The target is an NIF system FeS cluster assembly NifU N-terminal domain-containing protein from Alphaproteobacteria.

Target sequence: MSGDSAARLYSTEILALAVSLAGHPYREDAALHGKARSRTCGGTLDLSFDLEDGRIAKPGLRMSACAIGQASAAIFLNAAIGLDTAGLEAGRRAMTDWLAGEGVRPDWPGMAALEPARDYPSRHGAILLPWNAAHDALPSPAPAR

Starting minibinder: SLSELEKFYDLSGMNLDEILERSKEFLRLVEKELEEGGAEDPEKLAELEEHADEFPQRVDDYAQNQ

The two are predicted to dock like this:
Amino acid sequence: MSGDSAARLYSTEILALAVSLAGHPYREDAALHGKARSRTCGGTLDLSFDLEDGRIAKPGLRMSACAIGQASAAIFLNAAIGLDTAGLEAGRRAMTDWLAGEGVRPDWPGMAALEPARDYPSRHGAILLPWNAAHDALPSPAPAR
Amino acid sequence: SLSELEKFYDLSGMNLDEILERSKEFLRLVEKELEEGGAEDPEKLAELEEHADEFPQRVDDYAQNQ
Repeated sequence: MSGDSAARLYSTEILALAVSLAGHPYREDAALHGKARSRTCGGTLDLSFDLEDGRIAKPGLRMSACAIGQASAAIFLNAAIGLDTAGLEAGRRAMTDWLAGEGVRPDWPGMAALEPARDYPSRHGAILLPWNAAHDALPSPAPAR
Repeated sequence: SLSELEKFYDLSGMNLDEILERSKEFLRLVEKELEEGGAEDPEKLAELEEHADEFPQRVDDYAQNQ
């Protein structure tokens, strides 16, 4: 009975993150758009954002996923603002490696709340949705200056 | 009780600030139910998980349509 996994996974912090997505709706008129789908849970995410001086601006999204995936998307939104293309790919790699047990946990606000989900492989696809959608949105290497 | 969570789903007429405040009350009730033994009852836990997934999704769906 002690150490119930569901209670460990669904925290107040996770739910607060998930609800915060309401402030960042998808924008059809954004400069870039990307999509991702999780094979394991059927979750989906559409991402929109602009590039200002080669850096992510005004990200927005719509998604269908568990609260864990929604919280991960909220962490992404805050972490991604101001990153360049290389920063987005580095973040995607870091998250992928951490979930695979092959790297340190990214140091973004909210990651402490997400940490228990690492132990639940069925949730990893949902966690990666925002990063995979960003990867899908990226054109060829960023333009020179 | 868990049935009290159903009352939080009617977001009609609310602006974003009101929705976020409603969400804080929802989160407090979820936490209370978990602490009061929800983690020890599999049926209660499954119902809490359904609400935990559904409520934030409902909030986002509502915001997307504003």

Every structure and every verdict on binding here is computed, and none has been measured.

## Step 1: V59L

V59L is disfavored by the calculation relative to the parent, our best design so far, which for now is the starting sequence. On binder helix 3, valine only grazes target V19 and A22. Leucine rests against V19, but binder L27 loses target T12, so the closer contact may come with a shift elsewhere. We keep valine.

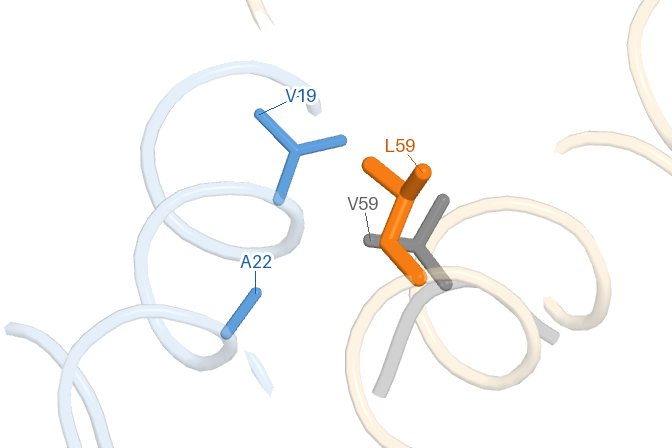
V59L beside target V19 and A22, with the old side chain gray, the new one orange and target residues blue. Only one of the repeated predictions is pictured each time, with dashes for its possible hydrogen bonds; some don't hold up in repeat predictions, and the text doesn't count them.

## Step 2: L34M/F55L

For L34M/F55L, the predicted effect is strongly negative. In the parent, L34 on helix 2 meets target A7, and F55 on helix 3 meets target V19. The variant cannot be placed reliably on the target, so we have no new contacts to read and cannot blame either swap alone.

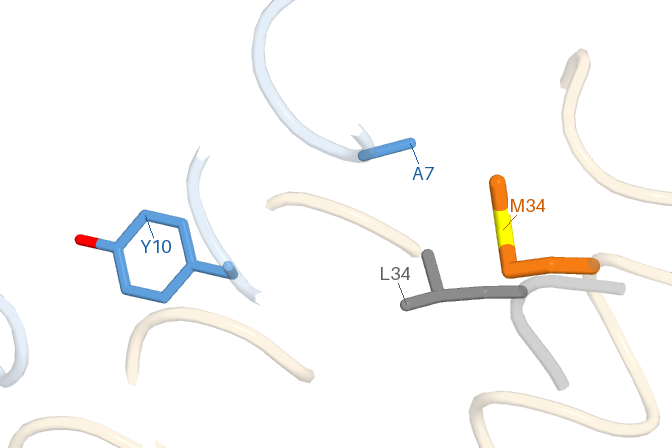
L34M laid onto the parent's pose, near target A7 and Y10.

## Step 3: F55W

F55W is neither favored nor disfavored. Phenylalanine lies against target V19, whereas the larger tryptophan only brushes it, and binder Q57 loses its hydrogen bond to the backbone of target A65. The extra ring seems to offer nothing, and the parent stands.

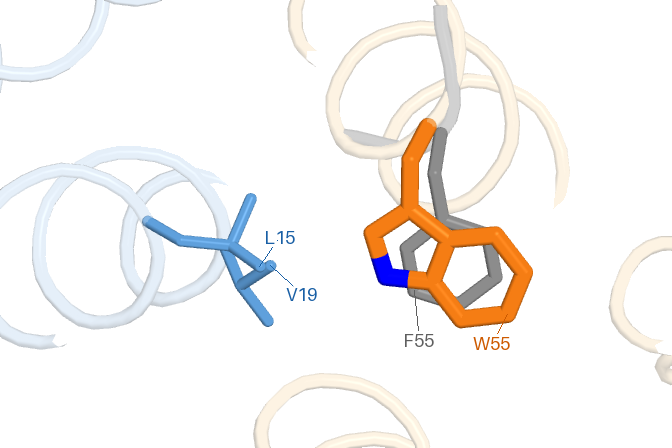
F55W with target L15 and V19.

## Step 4: L20R/P56V

The calculation strongly disfavors L20R/P56V. Binder L20, on helix 2, sits at the edge of target V19, while P56, on helix 3, contacts target A18 and V19. No trustworthy pose emerges for the variant. A charge beside this nonpolar patch could be costly, but this step cannot separate the swaps.

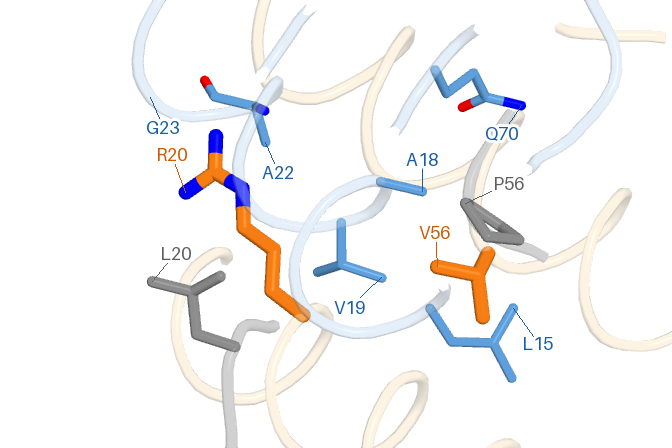
L20R/P56V laid onto the parent's pose, with target A18, V19, A22 and Q70.

## Step 5: S23I

S23I has a negative predicted effect. Serine and isoleucine both touch target V19 from helix 2, but over on helix 3, binder Q57 loses its hydrogen bonds to the backbone of target M63 and A65, and binder Q64 loses its bond to target Y26. The added bulk may nudge the binder out of position.

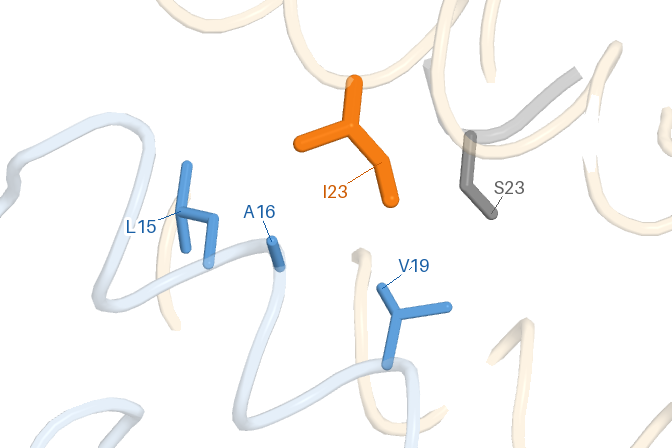
S23I facing target L15, A16 and V19.

## Step 6: S23Y

S23Y is heavily disfavored. Where serine fits against target V19, tyrosine leaves the binder without a dependable placement. Taken with isoleucine, this suggests there is little room at binder position 23.

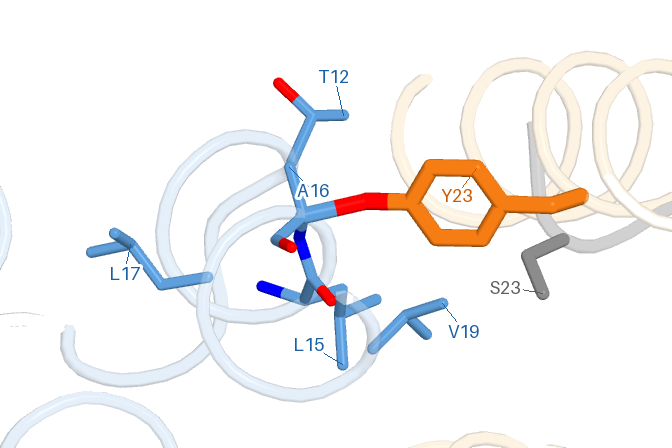
S23Y near target T12, L15, A16 and V19.

## Step 7: L27A

L27A is favored by the calculation and becomes the parent. On helix 2, leucine contacts target T12, L15 and A16, and alanine keeps T12 and L15. Binder D53 gains a backbone hydrogen bond with target Q70, which binder Q57 now also touches. Against that, binder E49 loses target A6, and binder Q64 loses target Y26 and R62. A smaller side chain plausibly lets the helices settle more comfortably.

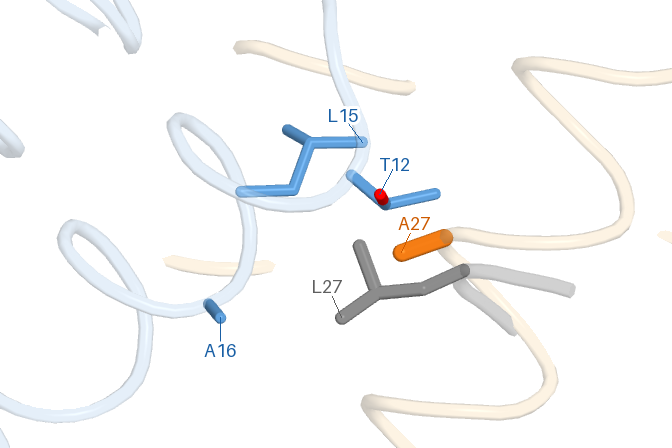
L27A opposite target T12, L15 and A16.

## Step 8: E31Q

With E31Q, the predicted effect is neutral. The helix 2 glutamate skims target S11 and T12, while glutamine hydrogen-bonds to the backbone of target A7. Nearby, binder L34 picks up target A6, and binder L45 trades target A7 for S2 and G3. The rearrangement brings no clear benefit, so E31 stays.

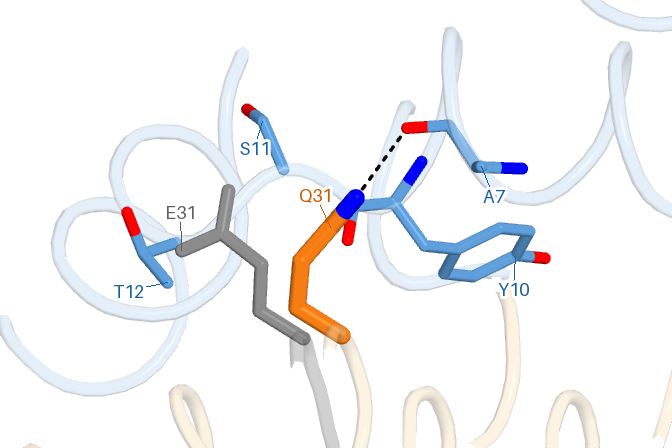
E31Q with target A7, Y10, S11 and T12.

## Step 9: E49Q/Q64N

E49Q/Q64N, both on helix 3, comes out disfavored. Binder position 49 touches target Y10 either way. At 64, asparagine keeps glutamine's contacts with target P25 and L61, adding R62 and a hydrogen bond to the Y26 backbone. Binder D60 also bonds to the backbone of target M63, but binder D53 and Q57 let go of target Q70. These contacts do not clearly explain the result, and neither swap is kept.

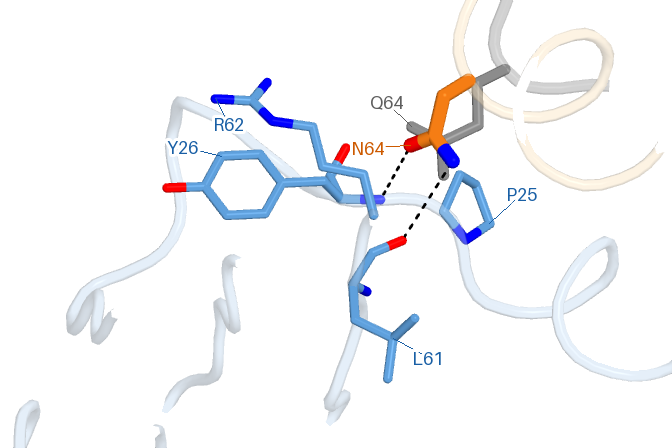
Q64N among target P25, Y26, L61 and R62.

## Step 10: V30Y/D60F

The predicted effect of V30Y/D60F is large and negative. On helix 2, V30 rests on target L15, whereas tyrosine reaches instead to target Y10 and the A7 backbone. On helix 3, phenylalanine presses against target L21, L61 and R62, which D60 hardly reaches. Meanwhile, binder D53 and Q57 lose target Q70, and binder Q64 loses its hydrogen bond to target L61. Either ring, or both, may be making contacts at the expense of existing ones.

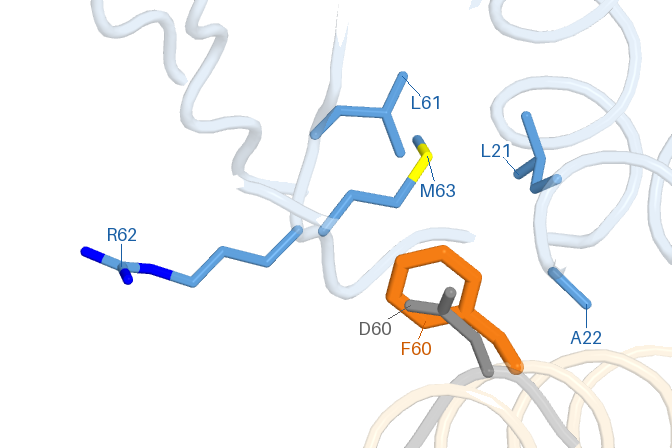
D60F beside target L21, L61, R62 and M63.

## Step 11: E31K/P56L

E31K/P56L is strongly disfavored. The parent's E31 lies lightly against target S11 and T12, and its P56 sits on target A18 and V19. The variant's position is too uncertain to interpret, so the cause could be the reversed charge, the longer side chain at 56, or both.

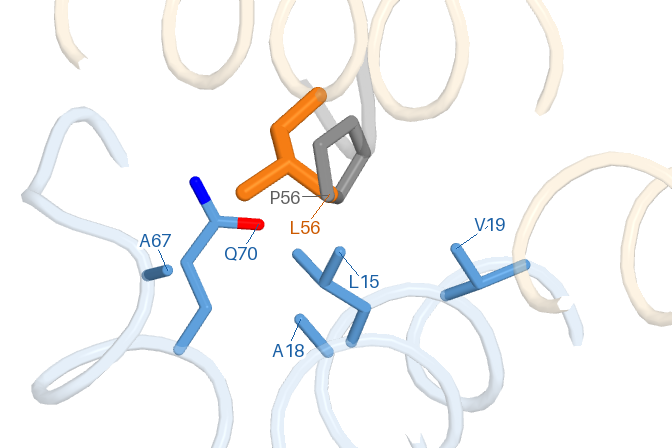
P56L with target A18, V19, A67 and Q70.

## Step 12: P56Y

For P56Y, the predicted effect is sharply negative. Proline fits against target A18 and V19, but with tyrosine the calculation finds no convincing arrangement of the complex. An aromatic ring is probably too large for this space.

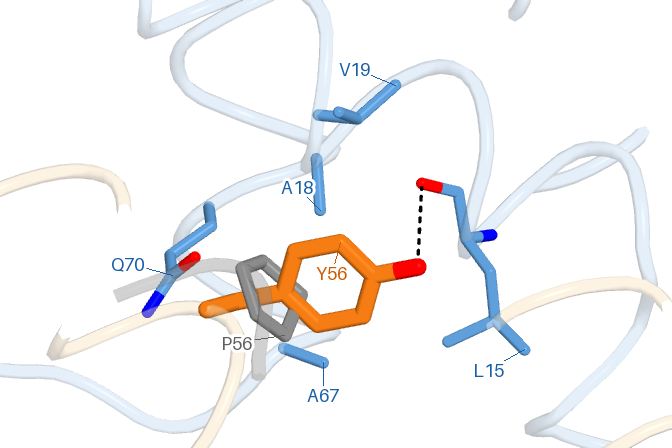
P56Y near target A18, V19, A67 and Q70.

## Step 13: P56V

The calculation favors P56V, and we carry it forward. Valine keeps target A18 and exchanges V19 for A67 and Q70. Binder F26 now meets target L15, binder E49 forms a salt bridge with target R123, and binder D60 bonds to the target M63 backbone, although binder D53 and Q57 lose target Q70.

Valine is compact and restores the backbone NH that proline lacks, which may suit both the site and the helix. This points toward L20R as the trouble in step 4, though the parent there is different.

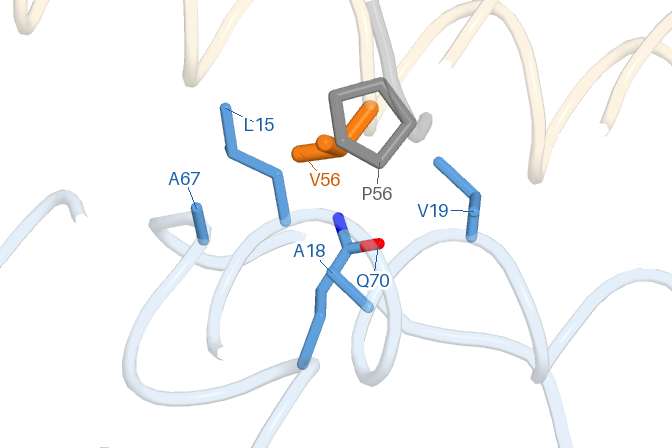
P56V among target L15, A18, V19, A67 and Q70.

## Step 14: Q57H

Q57H is disfavored by a wide margin. From helix 3, glutamine hydrogen-bonds to the backbone of target M63 and A65. Histidine merely grazes target S64 and Q70, and binder D60 loses its bond to M63 too. A rigid ring apparently cannot reproduce the reach and geometry of the flexible amide.

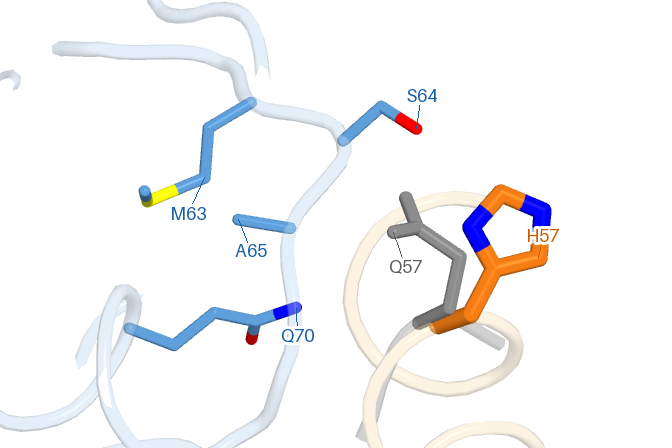
Q57H with target M63, S64, A65 and Q70.

## Step 15: L45F

L45F gives a negative predicted effect. Leucine, on helix 3, touches target A6. Phenylalanine covers target A6, A7 and Y10, and binder E49 gains a hydrogen bond to Y10. The contacts do not account for the outcome, and we keep leucine.

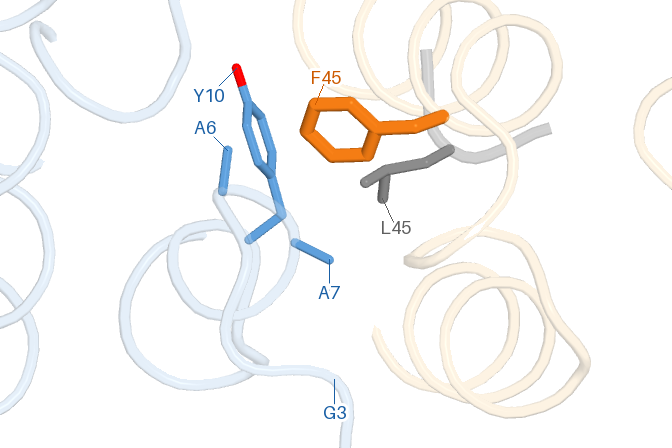
L45F against target G3, A6, A7 and Y10.

## Step 16: D60M

D60M has a positive predicted effect and joins the parent. Aspartate's hydrogen bond to the target M63 backbone gives way to methionine packing against target L21 and R62, and binder Q57 gains a hydrogen bond to target Q70. A flexible nonpolar chain seems to suit this patch. Phenylalanine reaches it too in step 10, but its pairing with V30Y prevents a direct comparison.

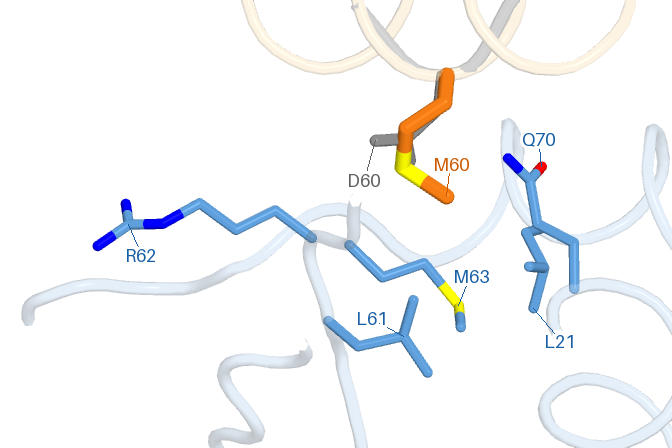
D60M with target L21, L61, R62, M63 and Q70.

## Step 17: L20M/S23G

L20M/S23G is favored, and both helix 2 swaps go forward. Methionine retains leucine's contact with target V19 and extends to target S20, while glycine nearly gives up serine's contact with V19. Binder L16 gains target G23, and binder M60 gains target M63. Longer reach beside less bulk may allow a closer fit, though we cannot credit either swap separately.

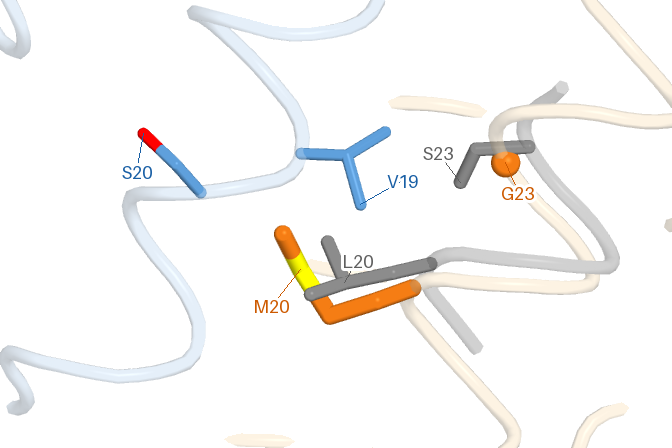
L20M/S23G beside target V19 and S20.

## Step 18: G23A/L45F

The calculation disfavors G23A/L45F, so the parent is unchanged. Alanine makes the contact with target V19 that glycine barely manages, and phenylalanine adds target D4 to leucine's A6 and A7. Since L45F is disfavored alone in step 15, it may be responsible here, and alanine's own effect remains unresolved.

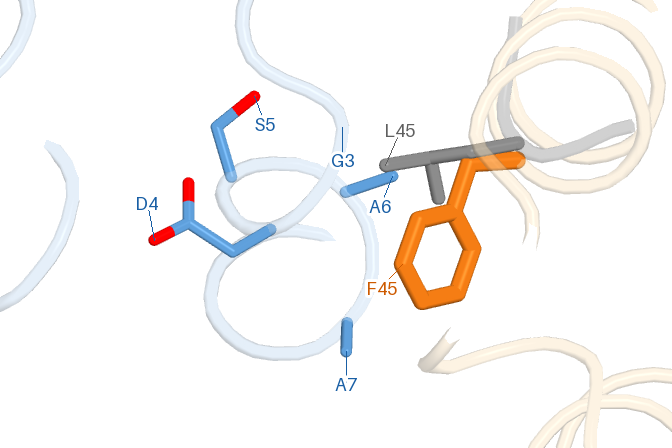
L45F near target G3, D4, S5, A6 and A7.

## The resulting design

The best design overall carries L20M/S23G/L27A/P56V/D60M. The calculation strongly favors it over the start and models its interface with confidence.

Its sequence: SLSELEKFYDLSGMNLDEIMERGKEFARLVEKELEEGGAEDPEKLAELEEHADEFVQRVMDYAQNQ

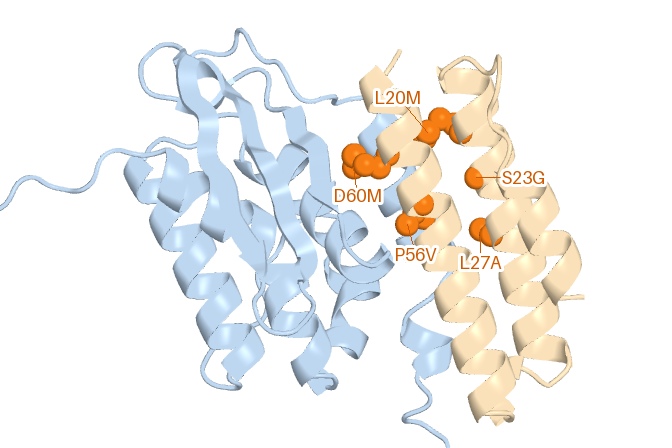
The whole complex, with the target pale blue, the binder pale orange and side chains that differ from the start as orange spheres.

So what does this target want? Along binder helix 2, the predictions favor a nonpolar face with a low middle. Glycine at 23 and alanine at 27 face the target helix bearing T12, L15 and V19. Around them, binder L16, M20, F26 and V30 cover the target from L15 to G23, and binder L34 meets target A7.

On helix 3, they favor a compact nonpolar valine at 56, against target A18, A67 and Q70, and a flexible methionine at 60, against target L21 and L61 through M63. Polar side chains complete this face. Binder E49 pairs with target R123, and binder D53 bonds to target Y10 and the A67 backbone. Binder Q57 bonds to the target backbone at M63 and A65, and binder Q64 does so at Y26 and L61.

The predictions argue against bulk at binder position 23, tyrosine at 56, histidine at 57, phenylalanine at 45 and leucine at 59. Extra contacts alone are a poor guide: the favored designs match side-chain size to the available room and preserve the hydrogen bonds from binder Q57 to the target's backbone.